# Reading a Minibinder Interface on a Phage Tape Measure Chaperone

Target, pre-tape measure chaperone protein from Dolichocephalovirinae (possibly one domain): MSTVLDDLFATNTTAEEDGVWVDVTATLKLKVRAYSAKVVGDLRDKLTKPYQMLLRQNLKIPDEQNEDIALKVIAGGVLADWKGLTAKNQDGVEVDVPFTAETAYDYLKRLPKLANFIVGVATDSTFFKDEELREDGAKN

Binder, 65-residue starting design: MLAEALRAALSKDEDRLRRLIEENRDNPFVRSFVEQLEEAQAKGKPVWMNFIVNFGADEVERAEQ

The two are predicted to dock like this:
Amino acid sequence: MSTVLDDLFATNTTAEEDGVWVDVTATLKLKVRAYSAKVVGDLRDKLTKPYQMLLRQNLKIPDEQNEDIALKVIAGGVLADWKGLTAKNQDGVEVDVPFTAETAYDYLKRLPKLANFIVGVATDSTFFKDEELREDGAKN
Amino acid sequence: MLAEALRAALSKDEDRLRRLIEENRDNPFVRSFVEQLEEAQAKGKPVWMNFIVNFGADEVERAEQ
Repeated sequence: MSTVLDDLFATNTTAEEDGVWVDVTATLKLKVRAYSAKVVGDLRDKLTKPYQMLLRQNLKIPDEQNEDIALKVIAGGVLADWKGLTAKNQDGVEVDVPFTAETAYDYLKRLPKLANFIVGVATDSTFFKDEELREDGAKN
Repeated sequence: MLAEALRAALSKDEDRLRRLIEENRDNPFVRSFVEQLEEAQAKGKPVWMNFIVNFGADEVERAEQ
């Protein structure tokens, strides 16, 4: 059964929830979900739940915990995968760095410009409307 | 407009950010964003830190008119 609502919104939901591949360099690609993705919102809600009393009273979450929550939402929700990330081992040989949310958290904490890029993609709906609009990130 | 304002802040496009804020100054979500942006700037913290904690997708959509 198809409605006008299905016709208008179905394809955007798939790209937003699964994530889209974007280029950072010629070799490094990130898979980024939309900020509106359900998995992102669910994670945000889960991580902010212990602070609901503070938030209802217009009190602030302490900066350290606030940063931890935001980084976890980016690393565990917004960022879905990567490929082409390498590091040099003890012998100077490039080896792949597997994607995990924990590894992503560590990089994002040290590299705020990377976090800026990921959040910028996640909040820009043009990345999730049409695969032809996904260009190499280095060219944008 | 909250997503657009965030992206302008992230790219340090100050003219675009100022225009978006002025065009939407009567929107309470925009006023809240400005307060959080100023706080982040005063503390030298990333703007997304407060944004992600304080604005979910519903708040971003409601700010769009």

The target site is mostly helical. Its nonpolar centre includes Ile69, Ala70, Leu71, Val73, Ile74, Ala115 and Val119. Around this lie polar Asn66 and Asn116, acidic Asp63 and Asp124, and basic Arg44 and Lys60, with Tyr35 and Ser36 on a nearby loop. On the binder, helix 4 (Trp48 to Val53) covers the centre, while helix 1 and helix 3 reach the charged and polar edges.

Each variant is built on the template, the best design so far, and becomes the new template only if it is predicted to be better. Structures and outcomes alike are computed; nothing here has been tested in the laboratory.

## Arg7Leu with Phe55Trp

In the template, binder Arg7 on helix 1 lies against target Gly120, Thr123 and Asp124, and its side chain hydrogen-bonds to the backbone of Thr123. Binder Phe55, in a loop, bonds to target Tyr35 through its own backbone. Is predicted binding to the target diminished in the Arg7Leu, Phe55Trp variant?

Result: Yes, greatly diminished. The variant has no reliable modelled placement, so its new contacts cannot be read. Leucine can neither hydrogen-bond through its side chain nor offer a positive charge near Asp124, which may contribute, but the pair does not show which replacement matters more. The template stands.

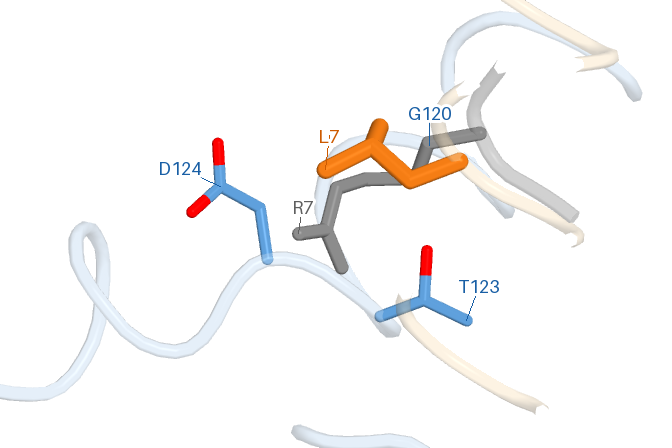
Arg7Leu, with the old side chain in gray, the new one in orange, and target residues Gly120, Thr123 and Asp124 in blue. Dashes in these pictures mark polar contacts in a single prediction; the text follows the consensus of the predictions, so the two can differ.

## Phe51Glu with Val53Tyr

Both positions are on binder helix 4. Phe51 packs against target Tyr35; Val53 packs on target Asn66 and Ile69, and its backbone hydrogen-bonds to target Arg44. Is the pair Phe51Glu, Val53Tyr expected to be affinity-enhancing or affinity-reducing?

Result: Expected to be strongly reducing. Again the model gives no trustworthy pose. One replacement puts a charge where an aromatic ring was, and the other puts a bulky ring where a small side chain was; either could plausibly disturb the packing. The template is unchanged.

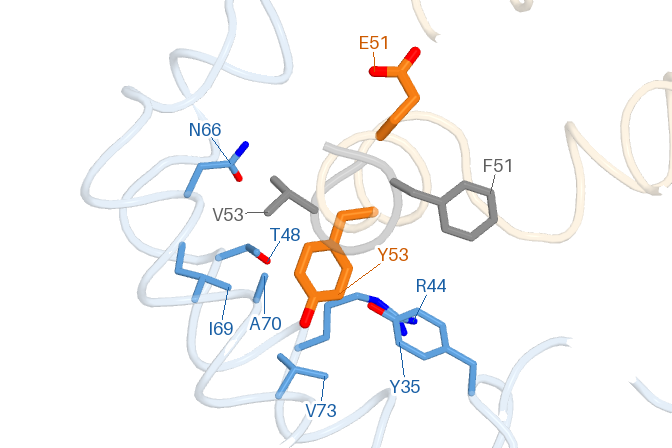
Val53Tyr and Phe51Glu, shown with target residues Tyr35, Arg44, Thr48, Asn66, Ile69, Ala70 and Val73.

## Arg7His with Val53Asn

Arg7 is again the residue bonded to the Thr123 backbone and close to target Asp124. Val53 is the small nonpolar residue over target Asn66 and Ile69. Describe the change in predicted affinity resulting from Arg7His and Val53Asn together.

Result: Predicted affinity falls sharply. No dependable interface is modelled. Asparagine is polar where valine met Ile69, and histidine is shorter than arginine and less reliably charged, so both changes are plausible contributors. Neither can be singled out, and the template is kept.

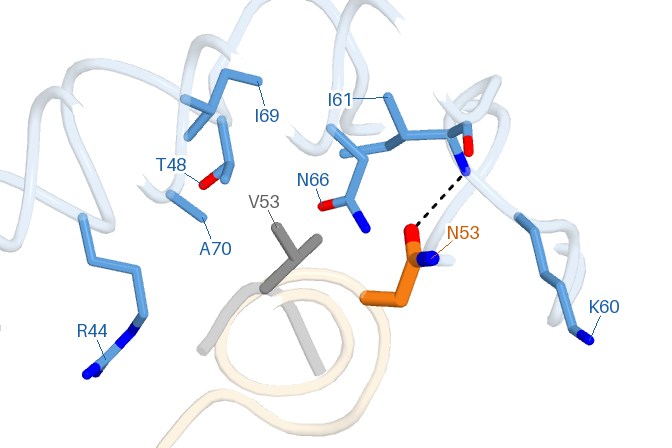
Val53Asn, shown with target residues Arg44, Thr48, Lys60, Ile61, Asn66, Ile69 and Ala70.

## Trp48Gln with Phe55Ser

Binder Trp48, on helix 4, covers the middle of the site: it packs on target Ala70, Leu71, Ile74, Ala115, Asn116 and Val119 and hydrogen-bonds to Asn116. Phe55 makes its backbone bond to target Tyr35. Judge the Trp48Gln, Phe55Ser variant: does predicted binding to the target drop?

Result: Yes, it drops by a large margin, and the modelled pose cannot be relied on. Glutamine is smaller and polar, so it probably covers this nonpolar surface less well than tryptophan. The loss of the ring at position 55 may also count. The template remains as it was.

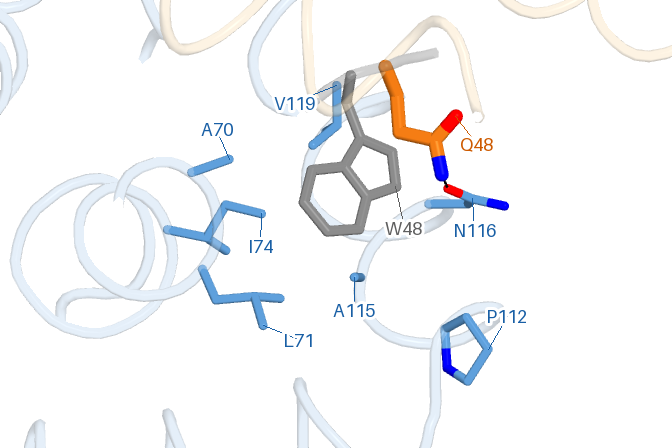
Trp48Gln, shown with target residues Ala70, Leu71, Ile74, Pro112, Ala115, Asn116 and Val119.

## Lys43Val with Val53Asn

Binder Lys43, on helix 3, packs on target Asp63 and forms a salt bridge with it. Val53 is in its usual place over target Asn66 and Ile69. Is predicted binding to the target diminished in the Lys43Val, Val53Asn variant?

Result: Yes, severely diminished, with no clear placement of the binder. Valine has no charge with which to answer Asp63, a likely cost, but it arrives alongside a polar residue at position 53, so the blame cannot be divided. The template does not change.

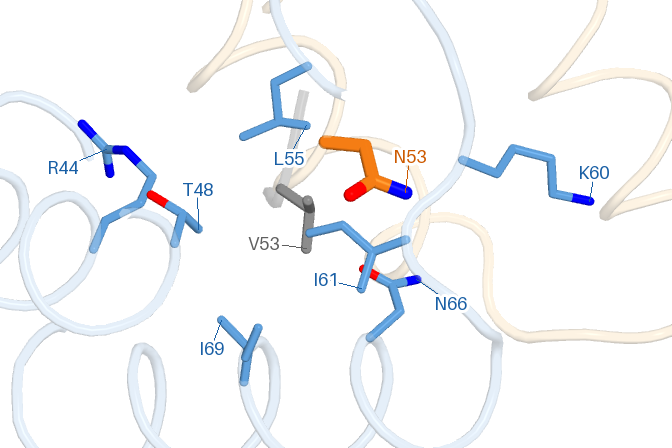
Val53Asn, shown with target residues Arg44, Thr48, Leu55, Lys60, Ile61, Asn66 and Ile69.

## Lys43Arg with Phe55Gln

Here the positive charge facing target Asp63 is kept but carried by arginine, while Phe55, bonded to target Tyr35 through its backbone, becomes glutamine. Is this pair expected to be affinity-enhancing or affinity-reducing?

Result: Expected to be reducing. Arg43 keeps the salt bridge with Asp63, and Gln55 now packs on target Tyr35 and Arg44. However, the backbone bonds from position 55 to Tyr35 and from binder Ile52 to Arg44 are both gone, and Arg7 no longer packs on Gly120. Those losses may outweigh the new packing. The template stays.

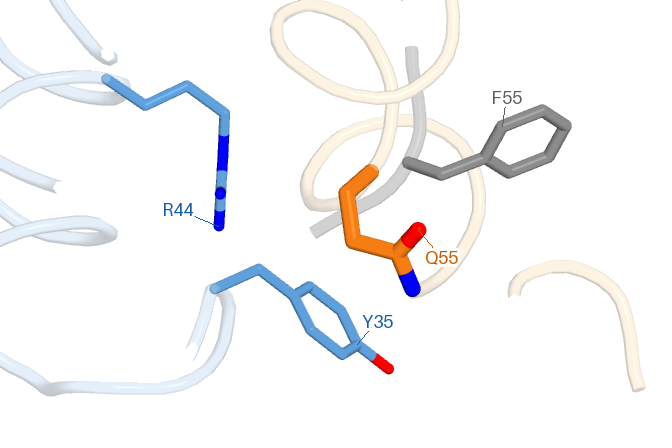
Phe55Gln, shown with target residues Tyr35 and Arg44.

## Asn54Phe

Binder Asn54, on helix 4, has only marginal contact with target Arg44 and Leu55. Phenylalanine is larger and nonpolar. Describe the change in predicted affinity resulting from Asn54Phe.

Result: Predicted affinity falls steeply. The model finds no pose worth interpreting, so the contacts offer no explanation for the size of the loss. The template keeps Asn54.

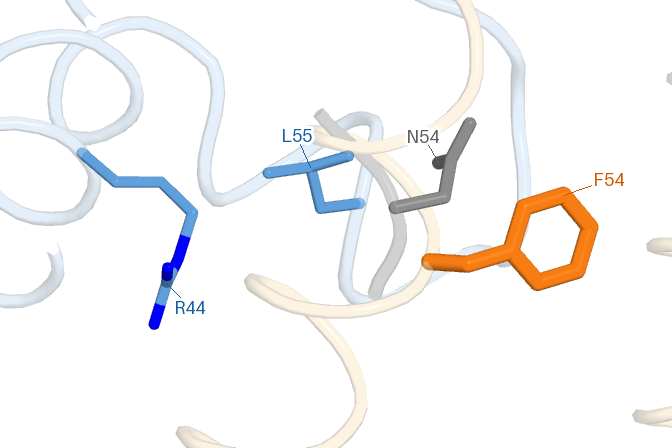
Asn54Phe, shown with target residues Arg44 and Leu55.

## Lys43Arg with Gly56Asn

Lys43 again holds target Asp63 by a salt bridge. Binder Gly56, in the loop after helix 4, only grazes target Tyr35 and Arg44. Judge the Lys43Arg, Gly56Asn variant: does predicted binding to the target drop?

Result: Yes, it drops. Arg43 retains the salt bridge, Asn56 touches its neighbours as lightly as glycine did, and binder Glu39 is no longer near the like-charged Asp63. Nothing in these contacts accounts for the decline. The template is retained.

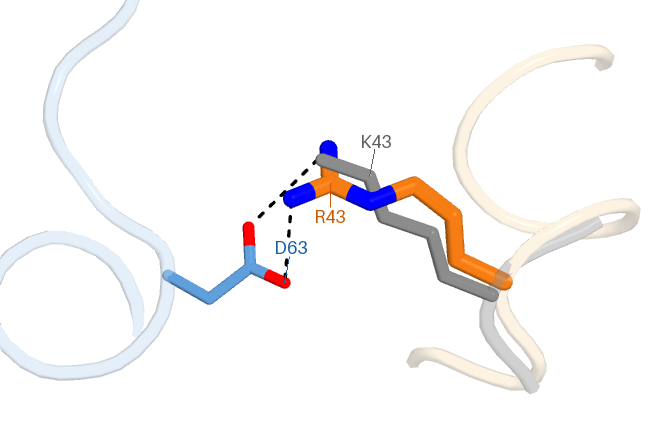
Lys43Arg, shown with target residue Asp63.

## Ala5Met with Asn54Phe

Binder Ala5, on helix 1, has no steady contact with the target. Asn54Phe returns, this time with Ala5Met beside it. Is predicted binding to the target diminished in this variant?

Result: No; it is enhanced. Phe54 packs on target Leu55, Asn58 and Leu59, and binder Val53 also reaches Leu55. A large nonpolar ring plausibly suits the leucines. Met5 still makes no steady target contact, so why Phe54 succeeds in its company and not alone remains unexplained. The new template carries Met5 and Phe54.

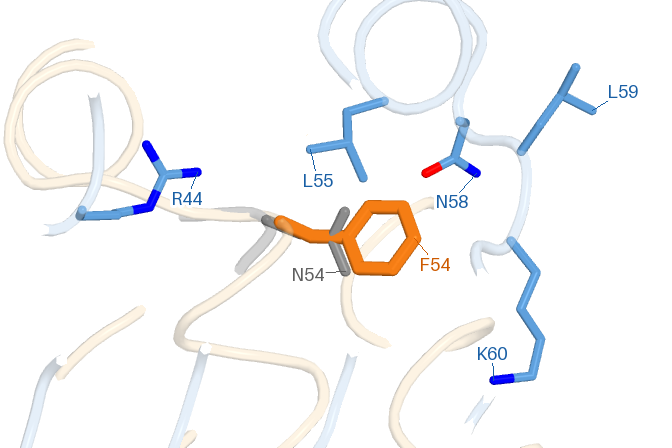
Asn54Phe, shown with target residues Arg44, Leu55, Asn58, Leu59 and Lys60.

## Arg16Glu

Binder Arg16 lies on helix 2, with no steady contact to the target. The replacement reverses its charge. Is Arg16Glu expected to be affinity-enhancing or affinity-reducing?

Result: Expected to be strongly reducing. Glu16 does not touch the target either, and binder Met49 even gains a backbone hydrogen bond to target Asn66. The interface therefore does not explain the loss; an effect within the binder itself is possible but unproven. Arg16 remains in the template.

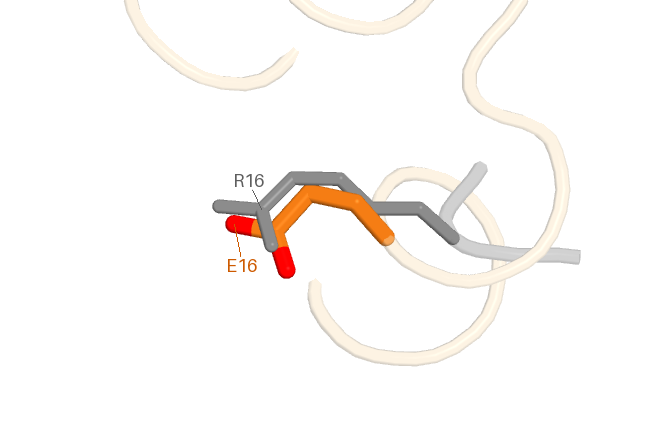
Arg16Glu, with no target residue close enough to be drawn.

## Trp48Phe with Asn50Ala

Trp48 still covers the nonpolar centre and hydrogen-bonds to target Asn116. Asn50, also on binder helix 4, hydrogen-bonds to target Asn66. Describe the change in predicted affinity resulting from Trp48Phe and Asn50Ala together.

Result: Predicted affinity holds roughly steady. Phe48 packs on target Ala70, Leu71, Ile74, Pro112 and Ala115, and its backbone bonds to Asn116. Ala50 has no steady contact. Retaining an aromatic ring at position 48 probably preserves much of the central packing. With no gain, the template keeps Trp48 and Asn50.

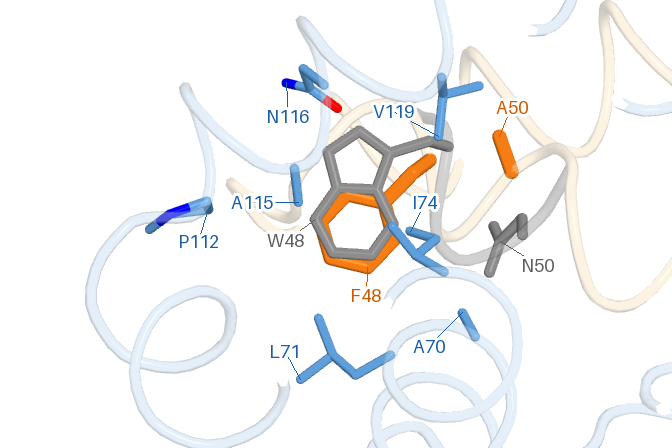
Trp48Phe and Asn50Ala, shown with target residues Ala70, Leu71, Ile74, Pro112, Ala115, Asn116 and Val119.

## Glu35Gln with Val60Tyr

Binder Glu35, on helix 3, hydrogen-bonds to target Asn58. Binder Val60, on helix 5, is just within reach of target Tyr35. Judge the Glu35Gln, Val60Tyr variant: does predicted binding to the target drop?

Result: Yes, it drops heavily. Tyr60 gains packing on target Tyr35, but Gln35 has only slight contact with Asn58, and binder Ala57 no longer packs on target Ser36. The bulk of Tyr60 may displace its surroundings, though the paired edits leave this open. The template is untouched.

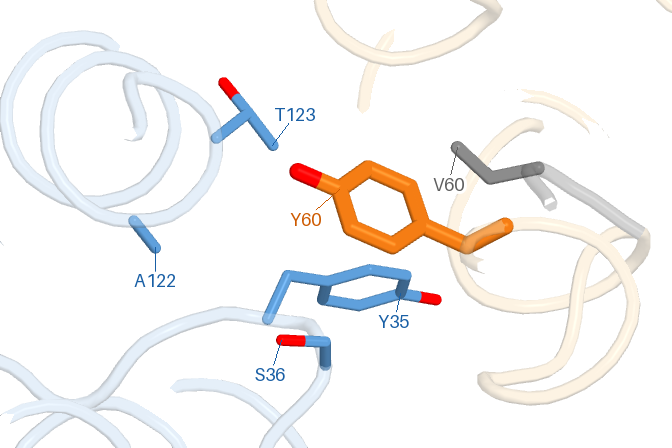
Val60Tyr, shown with target residues Tyr35, Ser36, Ala122 and Thr123.

## Lys45Arg

Binder Lys45, in the loop before helix 4, forms a salt bridge with target Asp63. Arginine keeps the positive charge. Is predicted binding to the target diminished in the Lys45Arg variant?

Result: No, it is essentially undiminished. Arg45 keeps the salt bridge and adds packing on Asp63. Nearby, Met49 gains a backbone bond to target Asn66 while Asn50 loses its own bond to that residue. Conserved charge is the likeliest reason for so little change. The template retains Lys45.

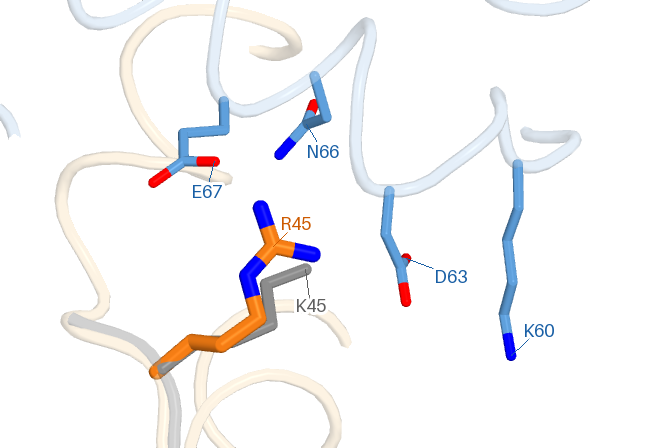
Lys45Arg, shown with target residues Lys60, Asp63, Asn66 and Glu67.

## Ala3His

Binder Ala3, near the start of helix 1, packs on target Thr123. Histidine is larger and can hydrogen-bond. Is Ala3His expected to be affinity-enhancing or affinity-reducing?

Result: Expected to be enhancing. His3 packs on target Tyr35 as well as Thr123, and its side chain hydrogen-bonds to the Thr123 backbone. The added size and polarity plausibly help at this edge. His3 joins Met5 and Phe54 in the template.

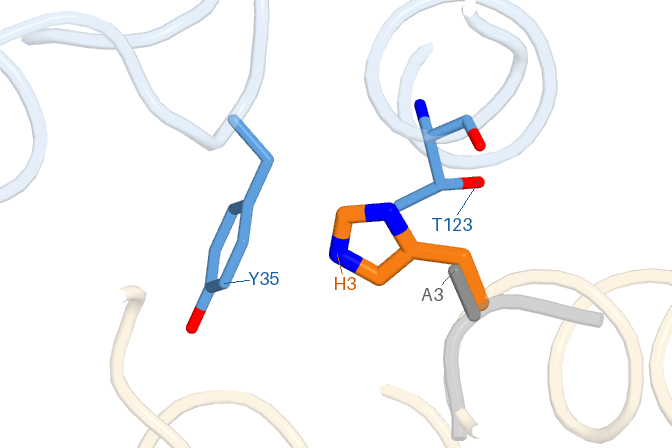
Ala3His, shown with target residues Tyr35 and Thr123.

## Arg7Glu

Arg7 returns, now as the only position changed. It still packs on target Gly120, Thr123 and Asp124 and bonds to the Thr123 backbone. Describe the change in predicted affinity resulting from Arg7Glu.

Result: Predicted affinity falls by a wide margin, and the modelled pose is too uncertain to read. Glutamate brings a negative charge towards Asp124, so repulsion is a reasonable inference. The template keeps Arg7.

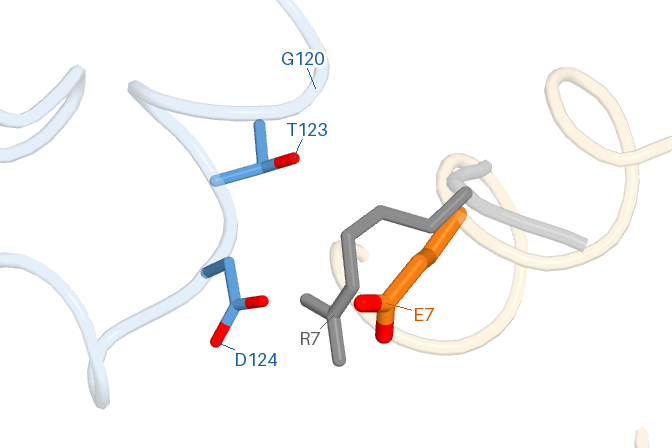
Arg7Glu, shown with target residues Gly120, Thr123 and Asp124.

## His3Glu with Glu39Asp

His3 contacts target Tyr35 and Thr123. Binder Glu39, on helix 3, forms a salt bridge with target Lys60 but sits close to like-charged Asp63. Judge the His3Glu, Glu39Asp variant: does predicted binding to the target drop?

Result: No, it climbs. Glu3 packs only on Thr123, without histidine's hydrogen bond, and binder Leu10 no longer packs on target Asn116. Asp39 keeps both packing and salt bridge with Lys60 and is no longer close to Asp63. Reduced repulsion may help, but the two edits are not separated. Both enter the template.

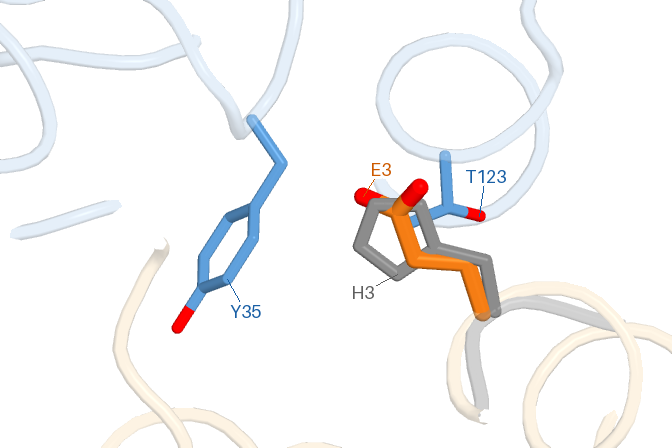
His3Glu, shown with target residues Tyr35 and Thr123.

## The final design

The last template is the best design overall, predicted to be far better than the starting one. It differs by Ala3Glu, Ala5Met, Glu39Asp and Asn54Phe, and its modelled interface is confident.

Final binder sequence: MLEEMLRAALSKDEDRLRRLIEENRDNPFVRSFVEQLEDAQAKGKPVWMNFIVFFGADEVERAEQ

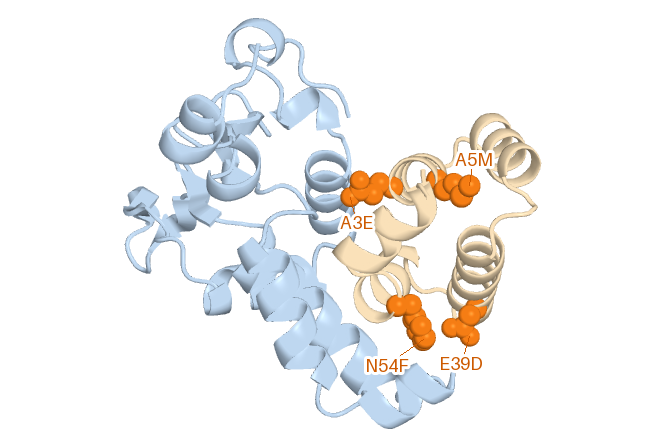
The whole final complex, with the target in pale blue, the binder in pale orange, and side chains that differ from the start as orange spheres.

## What this target wants from a binder

The predictions favor a large aromatic side chain at binder position 48, over target Ala70, Leu71, Ile74 and Ala115. Tryptophan and phenylalanine both appear serviceable, the latter tested only with Asn50Ala; glutamine accompanies a large loss. Beside it, small nonpolar Val53 is favored over tyrosine or asparagine, and Phe51 over glutamate, although these were tried only in pairs.

At the edges, charge matters. Arg7 is the clearest case: glutamate alone is predicted to be very damaging, and leucine and histidine fare badly in pairs. Facing target Asp63, a positive charge suits position 45, as lysine or arginine. Lysine is the safer choice at 43, where arginine keeps the salt bridge but appears only in weaker pairs. An acid at 39 suits target Lys60, and the shorter aspartate may avoid Asp63.

Position 54 can use a phenylalanine against target Leu55, but only the version with Met5 is predicted to gain. Position 3 tolerates histidine or glutamate near Thr123. Phe55 is best left alone, since every replacement there came with a predicted loss, always alongside another edit. Finally, avoid reversing the charge of Arg16: a residue far from the target can still matter.